The target is a CHRD domain-containing protein from Nocardioides.

Target sequence: MTTKSLTTPSVAVAFTTALLLAGSGAAVTSSAADPAPARLVTVKTLQAQLGPGGDPDGSGEAHFRLIMSTSRVCANVEWSNIGTPDAAHIHKVKDGSIVVDLTGSVTGGKHCAHASKALITRLLDHPRRYYFNVHNATYPAGAIQGPLHH

The binder is a 94-residue minibinder that starts as: SEFDKFLEEVAELFKKELEKLIGKVKKAQIFYDDPNPEGLYLVEIYFEADYPGKGIQVYAETDVPKDASKEEALKILEKAYELAAKEMIKRVKQ

Structure prediction before any mutation:
């Protein structure tokens, strides 16, 4: 019998990952969560043109997708003349503090990071209060950077 | 990666299919990150077209199990495509 129709009695809920039935050898492995089905999503966007920070001939461009429903910010980044990036962040202009870590977007890792709905609102309402930068080993404070805008 | 190449092929397939329905599609892209702890990719499909008087941009998302075969993954992605294509057609027509 396949388990595709999950009419779960209350005992079957006890088999979820939260209840440890003591080292039983039974592999009840696939029941924690079903894949979420396809859905339309609302996405807001920002961008940044990246000019020299520490690297005088560096350049780039970043495009951000801001997704309120799942509290995430995603980046796709292009760059030139900065060698191999090793980090990328959105910072506040006022004090330089990091508000979003988007390092994966420049290293082949995760392109998206968690951002609270409040932060996403602030990014969208006041984008020029923030800048994006890309770091490398030569310029650990930032090789290229630019303010966020619509 | 092999998944990157697969998704690039799927994006091109979906672009061609959508163009049969609405004409020129400016962009068709698929985005994803590493799977979550439950072994699911969150995959996002994006279409962009320029139509007289406005640009049209539609996003759809779906989970895709990391262990899915290419055939299983394609069936799942086709459902996201269908939603996005219906929305694109709706916006083309107003």
């Amino acid at each position: 019998m396949t388990t595709k129709s999950l009419t779960t009695p209350s005992v079957a809920v006890a088999f979820t990952t939260a209840l440890l039935l003591a080292g039983s050898g039974a592999a009840v492995t696939s029941s924690a969560a079903d894949p979420a089905p396809a859905r339309l999503v609302t996405v807001k966007t920002l961008q940044a043109q990246l000019g020299p920070g520490g690297d005088p001939d560096g350049s780039g461009e970043a495009h951000f997708r801001l997704i309120m429903s799942t509290s995430r910010v995603c980046a796709n980044v292009e760059w030139s003349n900065i060698g191999t990036p090793d980090a990328a962040h959105i910072h506040k202009v006022k004090d330089g503090s990091i508000v979003v870590d988007l390092t994966g977007s420049v290293t082949g890792g995760k392109h998206c990071a968690h951002a609270s709905k409040a932060l996403i609102t602030r990014l969208l309402d006041h984008p020029r209060r923030y800048y994006f930068n890309v770091h490398n080993a030569t310029y650990p404070a930032g090789a290229i950077q630019g303010p966020l805008h619509h | 990666s092999e998944f990157d190449k697969f998704l690039e092929e799927v994006a091109e397939l979906f672009k061609k299919e959508l163009e049969k329905l609405i004409g020129k599609v400016k962009k068709a892209q698929i985005f994803y990150d590493d799977p979550n702890p439950e072994g699911l990719y969150l995959v996002e499909i994006y279409f962009e077209a320029d139509y007289p008087g406005k640009g049209i941009q539609v996003y759809a998302e779906t989970d895709v199990p990391k262990d899915a075969s290419k055939e299983e993954a394609l069936k799942i992605l086709e459902k996201a495509y269908e939603l996005a294509a219906k929305e694109m057609i709706k916006r083309v027509k107003q």

The site on the target includes an extended loop from A33 to V43, neighbouring strands bearing R65, I67, R72 and C74 to N76, and a stretch from G108 to C112. All structures and outcomes here are model predictions, untested by experiment. Each round mutates the best binder so far, called the parent.

## Round 1

Problem: In predicted binding, is the variant with E44→L and G55→L an improvement or a regression over the starting design?

Solution: An improvement, and it becomes the parent. On the binder's second strand, E44 gives up a salt bridge to target R65, while the new leucine grazes target V41, I67 and C74, a nonpolar patch that may suit it better. Position 55, on the third strand, has no lasting contact before or after. The binder also shifts, and neither mutation can be credited alone.

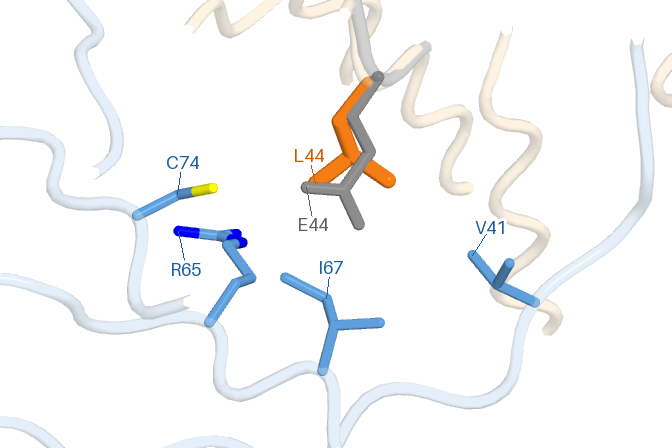
E44→L near target V41, R65, I67 and C74, with the old binder laid onto the new pose, the old side chain gray, the new one orange and target residues blue. These views use one predicted model apiece and draw its polar contacts as dashes; the discussion ignores those that don't recur across predictions.

## Round 2

Problem: Would V10→L with D63→A be expected to mature affinity?

Solution: No, predicted affinity erodes sharply, so the parent stays. On the third strand, binder D63 rests against target P35 and A36 and hydrogen-bonds to the A36 backbone. Alanine's side chain cannot make that bond and hardly reaches either residue. This is the likelier cause, although position 10, in the first helix and out of contact, could affect the binder's fold.

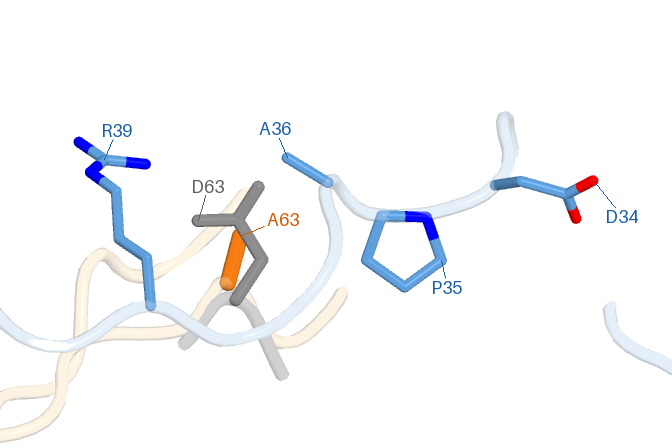
D63→A beside target D34, P35, A36 and R39.

## Round 3

Problem: Is the variant with Q29→E and F31→Y predicted to improve on the parent?

Solution: Yes, and both first-strand mutations carry forward. Binder E29 still lies against target K110 and adds a hydrogen bond to target N76. Binder Y31 keeps the ring's contacts with target R65, C74, A75, N76 and K110, adding contact with C112 and a hydrogen bond to R65. Gaining polar bonds without sacrificing packing plausibly helps, though each mutation's share is unknown.

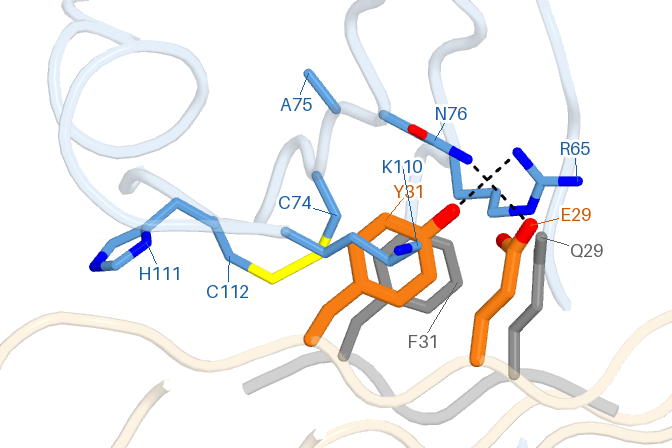
Q29→E and F31→Y among target R65, C74 to N76 and K110 to C112.

## Round 4

Problem: Is predicted binding better after E78→M, or not?

Solution: Not better; it is about unchanged, and the parent stays. Neither glutamate nor methionine at this second-helix position holds a contact with the target, which may be why removing the charge matters little.

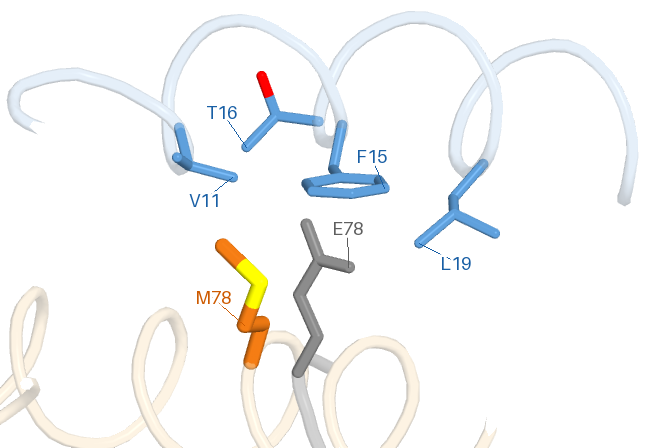
E78→M with target V11, F15, T16 and L19.

## Round 5

Problem: Could E71→D boost binding to the target?

Solution: No, modelled binding stays level, and the mutation is dropped. It shortens an acidic side chain in the second helix that has no stable target contact in either form. A backbone hydrogen bond appears from binder L42 to target R72, without evident benefit.

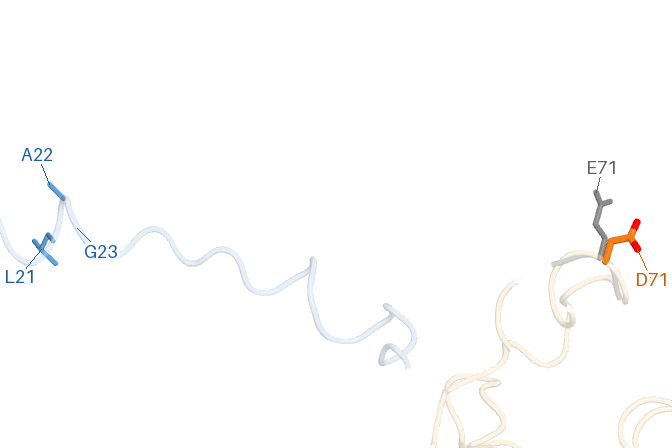
E71→D with target L21, A22 and G23.

## Round 6

Problem: In predicted binding, is L21→F with L40→H an improvement or a regression?

Solution: Neither; it performs on par, and the parent stays. In the binder's first helix, position 21 loses its contact with target V11. On the second strand, H40 keeps leucine's contact with target P35 and also meets target A33, hydrogen-bonding to its backbone. The pose moves, and the gain and loss may cancel or may both be minor.

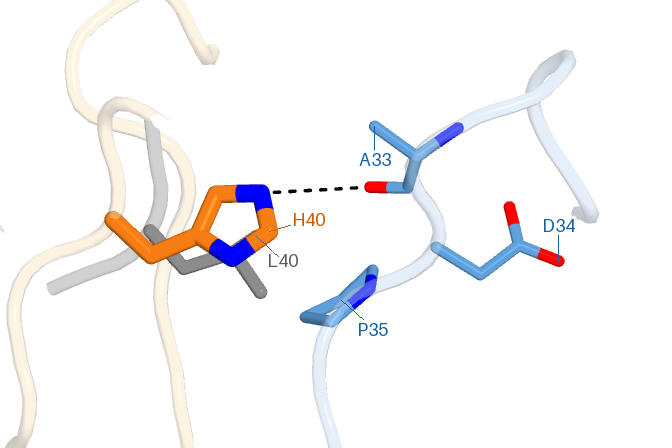
Binder L40→H beside target A33, D34 and P35.

## Round 7

Problem: Would Y32→H count as an affinity-maturing mutation?

Solution: Yes, predicted affinity improves, and H32 joins the parent. This first-strand position pairs its backbone with those of target K110 and C112 in both versions. Tyrosine's packing against target H111 gives way to a backbone hydrogen bond with that residue, while the binder shifts and its D33 loses packing with target R72. The smaller ring may let the strands settle together more comfortably.

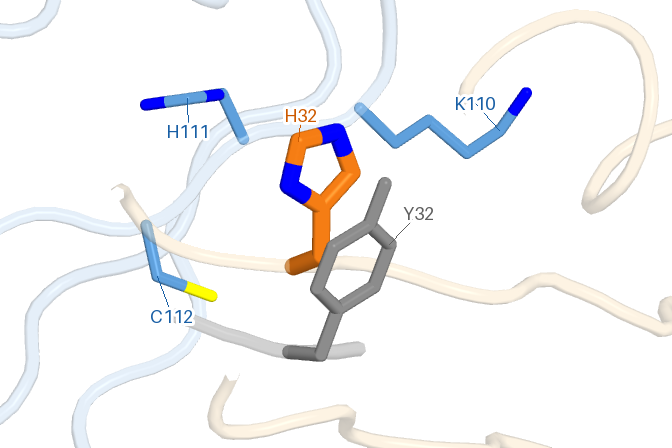
Y32→H alongside target K110, H111 and C112.

## Round 8

Problem: Is the variant with E61→F and L83→A predicted to improve on the parent?

Solution: No, it is a large step backward and is discarded. On the third strand, F61 preserves backbone pairing with target R39 but loses glutamate's salt bridge to it and hydrogen bond to target T70. In the second helix, binder L83 covers target A38, R39 and L40, whereas alanine only brushes the last. The binder moves, and its E29 lets go of target N76 and K110. Either mutation could be responsible.

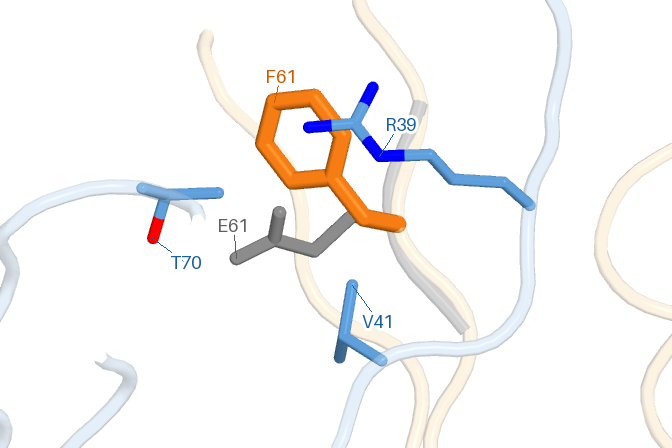
E61→F near target R39, V41 and T70, with the old binder laid onto the new pose.

## Round 9

Problem: Is computed binding better after E29→Q and H32→Y, or not?

Solution: It is far worse, so the parent stays. Both mutations restore starting residues on the first strand. Q29 lacks the hydrogen bond to target N76, and although Y32 still bonds to the target backbone, neighbouring binder Y31 loses its hold on target R65. Together with round 7, this suggests that these positions help seat the whole strand.

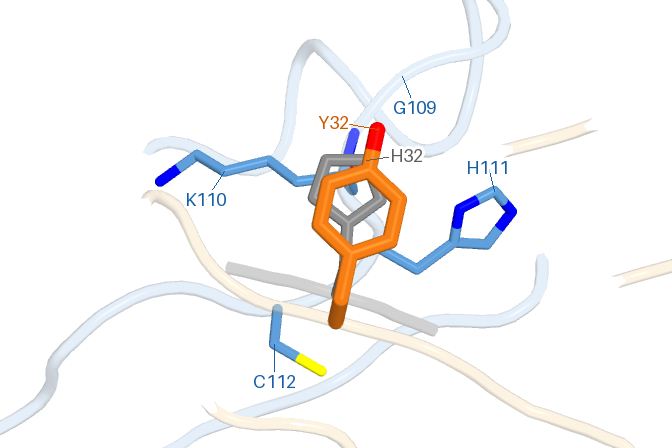
H32→Y alongside target G109, K110, H111 and C112.

## Round 10

Problem: Could E61→Y with L83→E boost binding?

Solution: No, the pair is predicted to reduce binding greatly and is dropped. Binder Y61 keeps the backbone bond to target R39, but neither the salt bridge nor the hydrogen bond to target T70. Binder E83 brings a charge to where leucine packed and scarcely reaches target A38 and L40. The pose shifts and binder E29 disengages, as in round 8, and again the two effects cannot be separated.

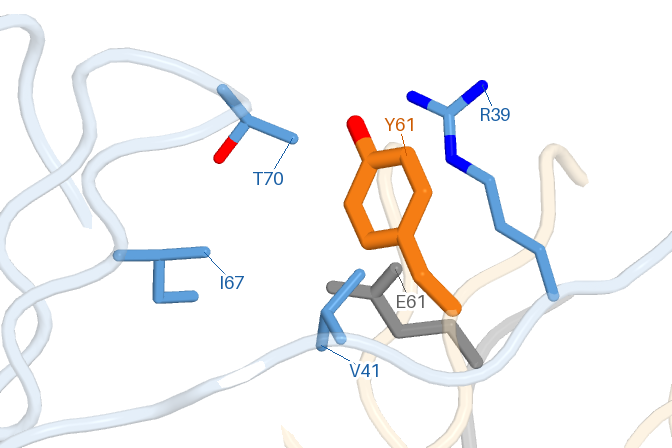
E61→Y near target R39, V41, I67 and T70.

## Round 11

Problem: In predicted binding, is E29→L with E78→K an improvement or a regression?

Solution: A regression, and the parent stays. In a shifted pose, binder L29 still leans on target K110 but has no polar side-chain group for target N76. Binder position 78 remains out of contact. The missing hydrogen bond is the simplest explanation, though the charge reversal at 78 may contribute.

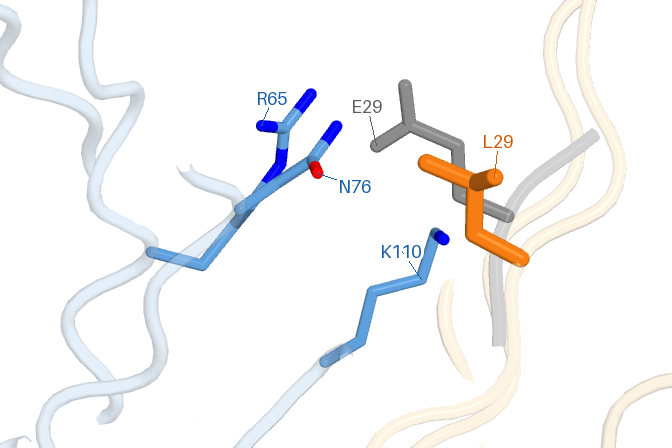
E29→L near target R65, N76 and K110.

## Round 12

Problem: Would L83→M be expected to mature affinity?

Solution: No, predicted affinity stays flat, and leucine is retained. Despite a change in pose, methionine reaches from the second helix to the same target residues, A38, R39 and L40. A similarly sized nonpolar side chain appears to do the same job.

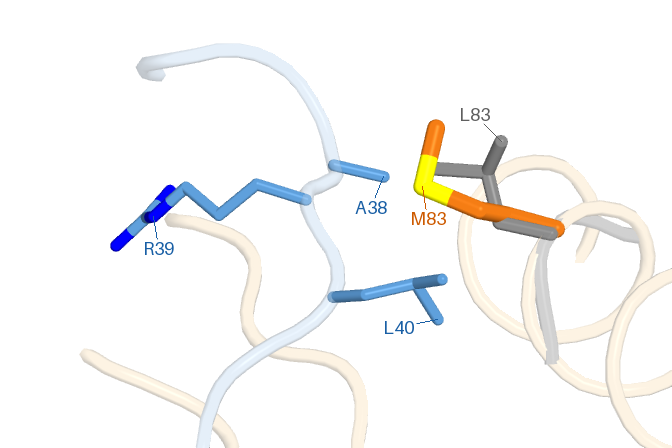
L83→M against target A38, R39 and L40, with the old binder laid onto the new pose.

## Round 13

Problem: Is the binder with L40→I and E61→L predicted to improve on the parent?

Solution: No, it is roughly equal and is not kept. Binder I40 leaves target P35 and just skims A33. Binder L61 loses the salt bridge and the bond to target T70, yet keeps its backbone pairing and nestles against target R39, V41 and I67. The charge at 61 thus seems dispensable, so rounds 8 and 10 more likely reflect aromatic bulk there, lost packing at 83, or both.

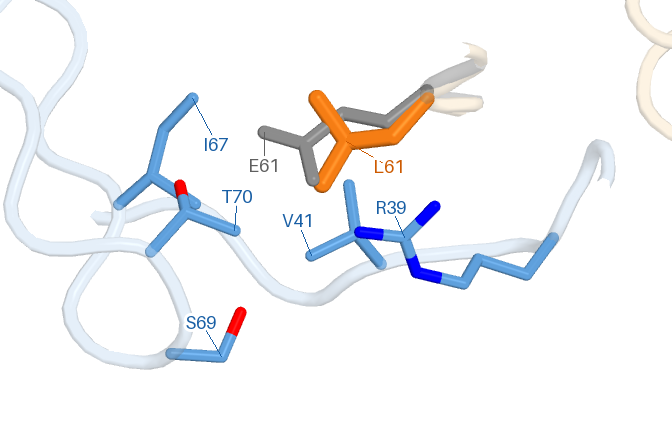
E61→L among target R39, V41, I67, S69 and T70, with the old binder laid onto the new pose.

## Round 14

Problem: Is modelled binding better after K86→F, or not?

Solution: It is essentially unchanged, and the parent stays. Neither side chain at this second-helix position engages the target consistently, so the added ring apparently finds nothing there to pack against.

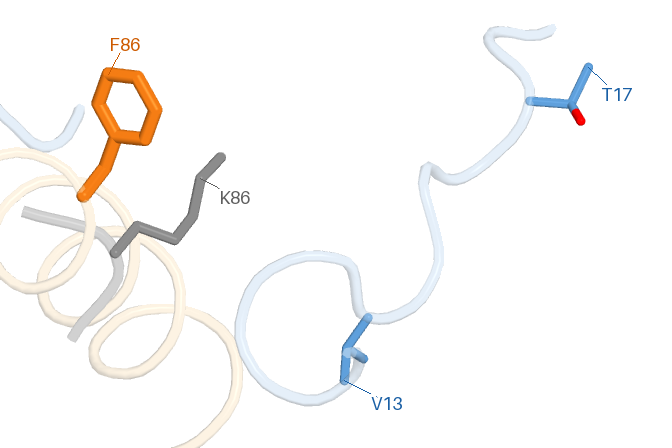
K86→F with target V13 and T17.

## Round 15

Problem: Could E29→L with I89→R boost binding?

Solution: No, predicted binding falls steeply, and both are dropped. The binder shifts, its L29 parts from target N76 and K110, and its Y31 trades target R65 and C74 for a bond to N76 and contact with H111. Position 89, in the second helix, makes no lasting contact either way. The first strand is more disturbed than in round 11, which may explain the larger loss, but the contacts do not reveal what part R89 plays.

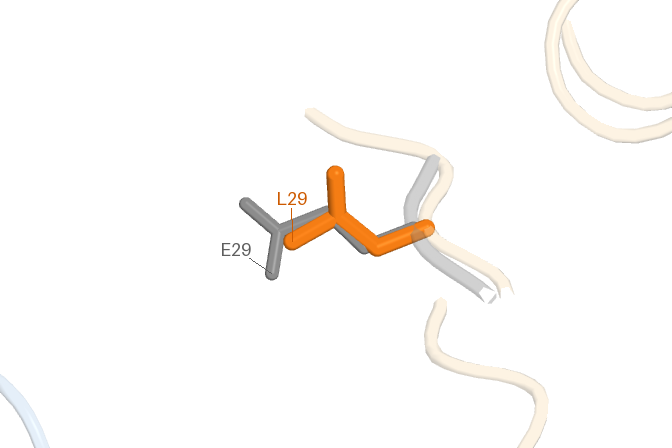
E29→L, with the old binder laid onto the new pose and no target residue near enough to draw.

## Round 16

Problem: In predicted binding, is I30→V an improvement or a regression?

Solution: Neither; it is on par, and the parent stays. Both residues only graze target K110 from the first strand, so trimming one carbon probably changes little at the interface.

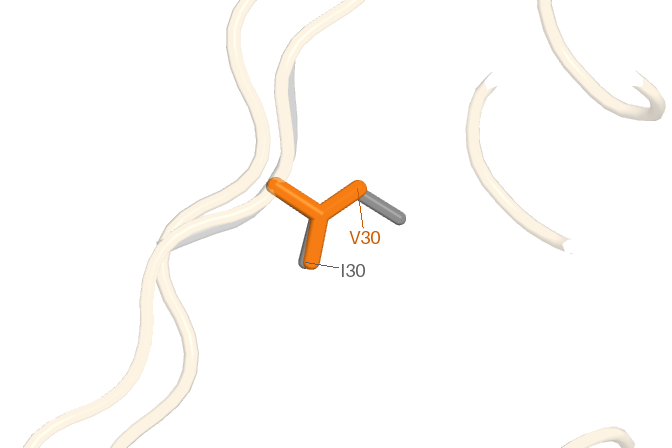
I30→V, with no target residue near enough to draw.

## Round 17

Problem: Would Y59→F with I89→R be expected to mature affinity?

Solution: No, computed affinity stays flat, and neither is kept. On the third strand, F59 loses tyrosine's hydrogen bond to target R65 but retains backbone pairing with target V41 and packing against V43 and R65. The hydroxyl therefore seems optional. Binder R89 again lacks a stable contact, and its tolerance here points to E29→L, alone or in combination, as the trouble in round 15.

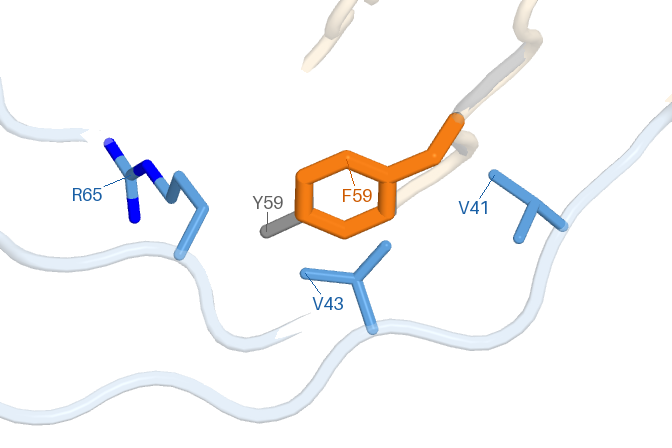
Y59→F near target V41, V43 and R65, with the old binder laid onto the new pose.

## The resulting binder

The best design is the parent from round 7, carrying Q29→E, F31→Y, Y32→H, E44→L and G55→L. It is predicted to bind far better than the start, and its interface is modelled with confidence.

Final sequence: SEFDKFLEEVAELFKKELEKLIGKVKKAEIYHDDPNPEGLYLVLIYFEADYPGKLIQVYAETDVPKDASKEEALKILEKAYELAAKEMIKRVKQ

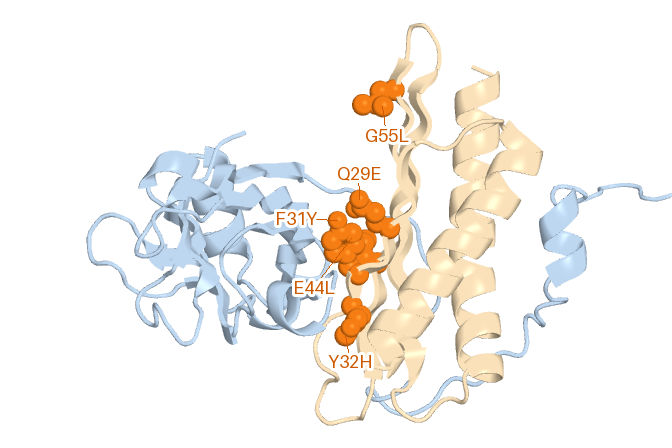
The whole final complex, with the target pale blue, the binder pale orange and side chains that differ from the start as orange spheres.

The predictions favor a binder that pairs its backbone with two stretches of the target. Along target K110 to C112, they favor a first strand with histidine at 32, tyrosine at 31 to lie across the target's strands and bond to its R65, and glutamate at 29 to bond to target N76. Leucine at binder 44 sits against target I67, though its benefit appears only jointly with leucine at 55.

Along the target's extended loop, binder positions 59, 61 and 63 supply the backbone bonds. Here the predictions favor an aromatic ring at 59, glutamate or leucine at 61 and aspartate at 63, with leucine or methionine at 83 covering target A38 to L40.

They argue against leucine at binder 29, alanine at 63, and an aromatic residue at 61 combined with a small or charged one at 83, although all of these warnings come from paired mutations. Single mutations at binder 30, 71, 78 and 86, which have little or no target contact, bring no predicted gain.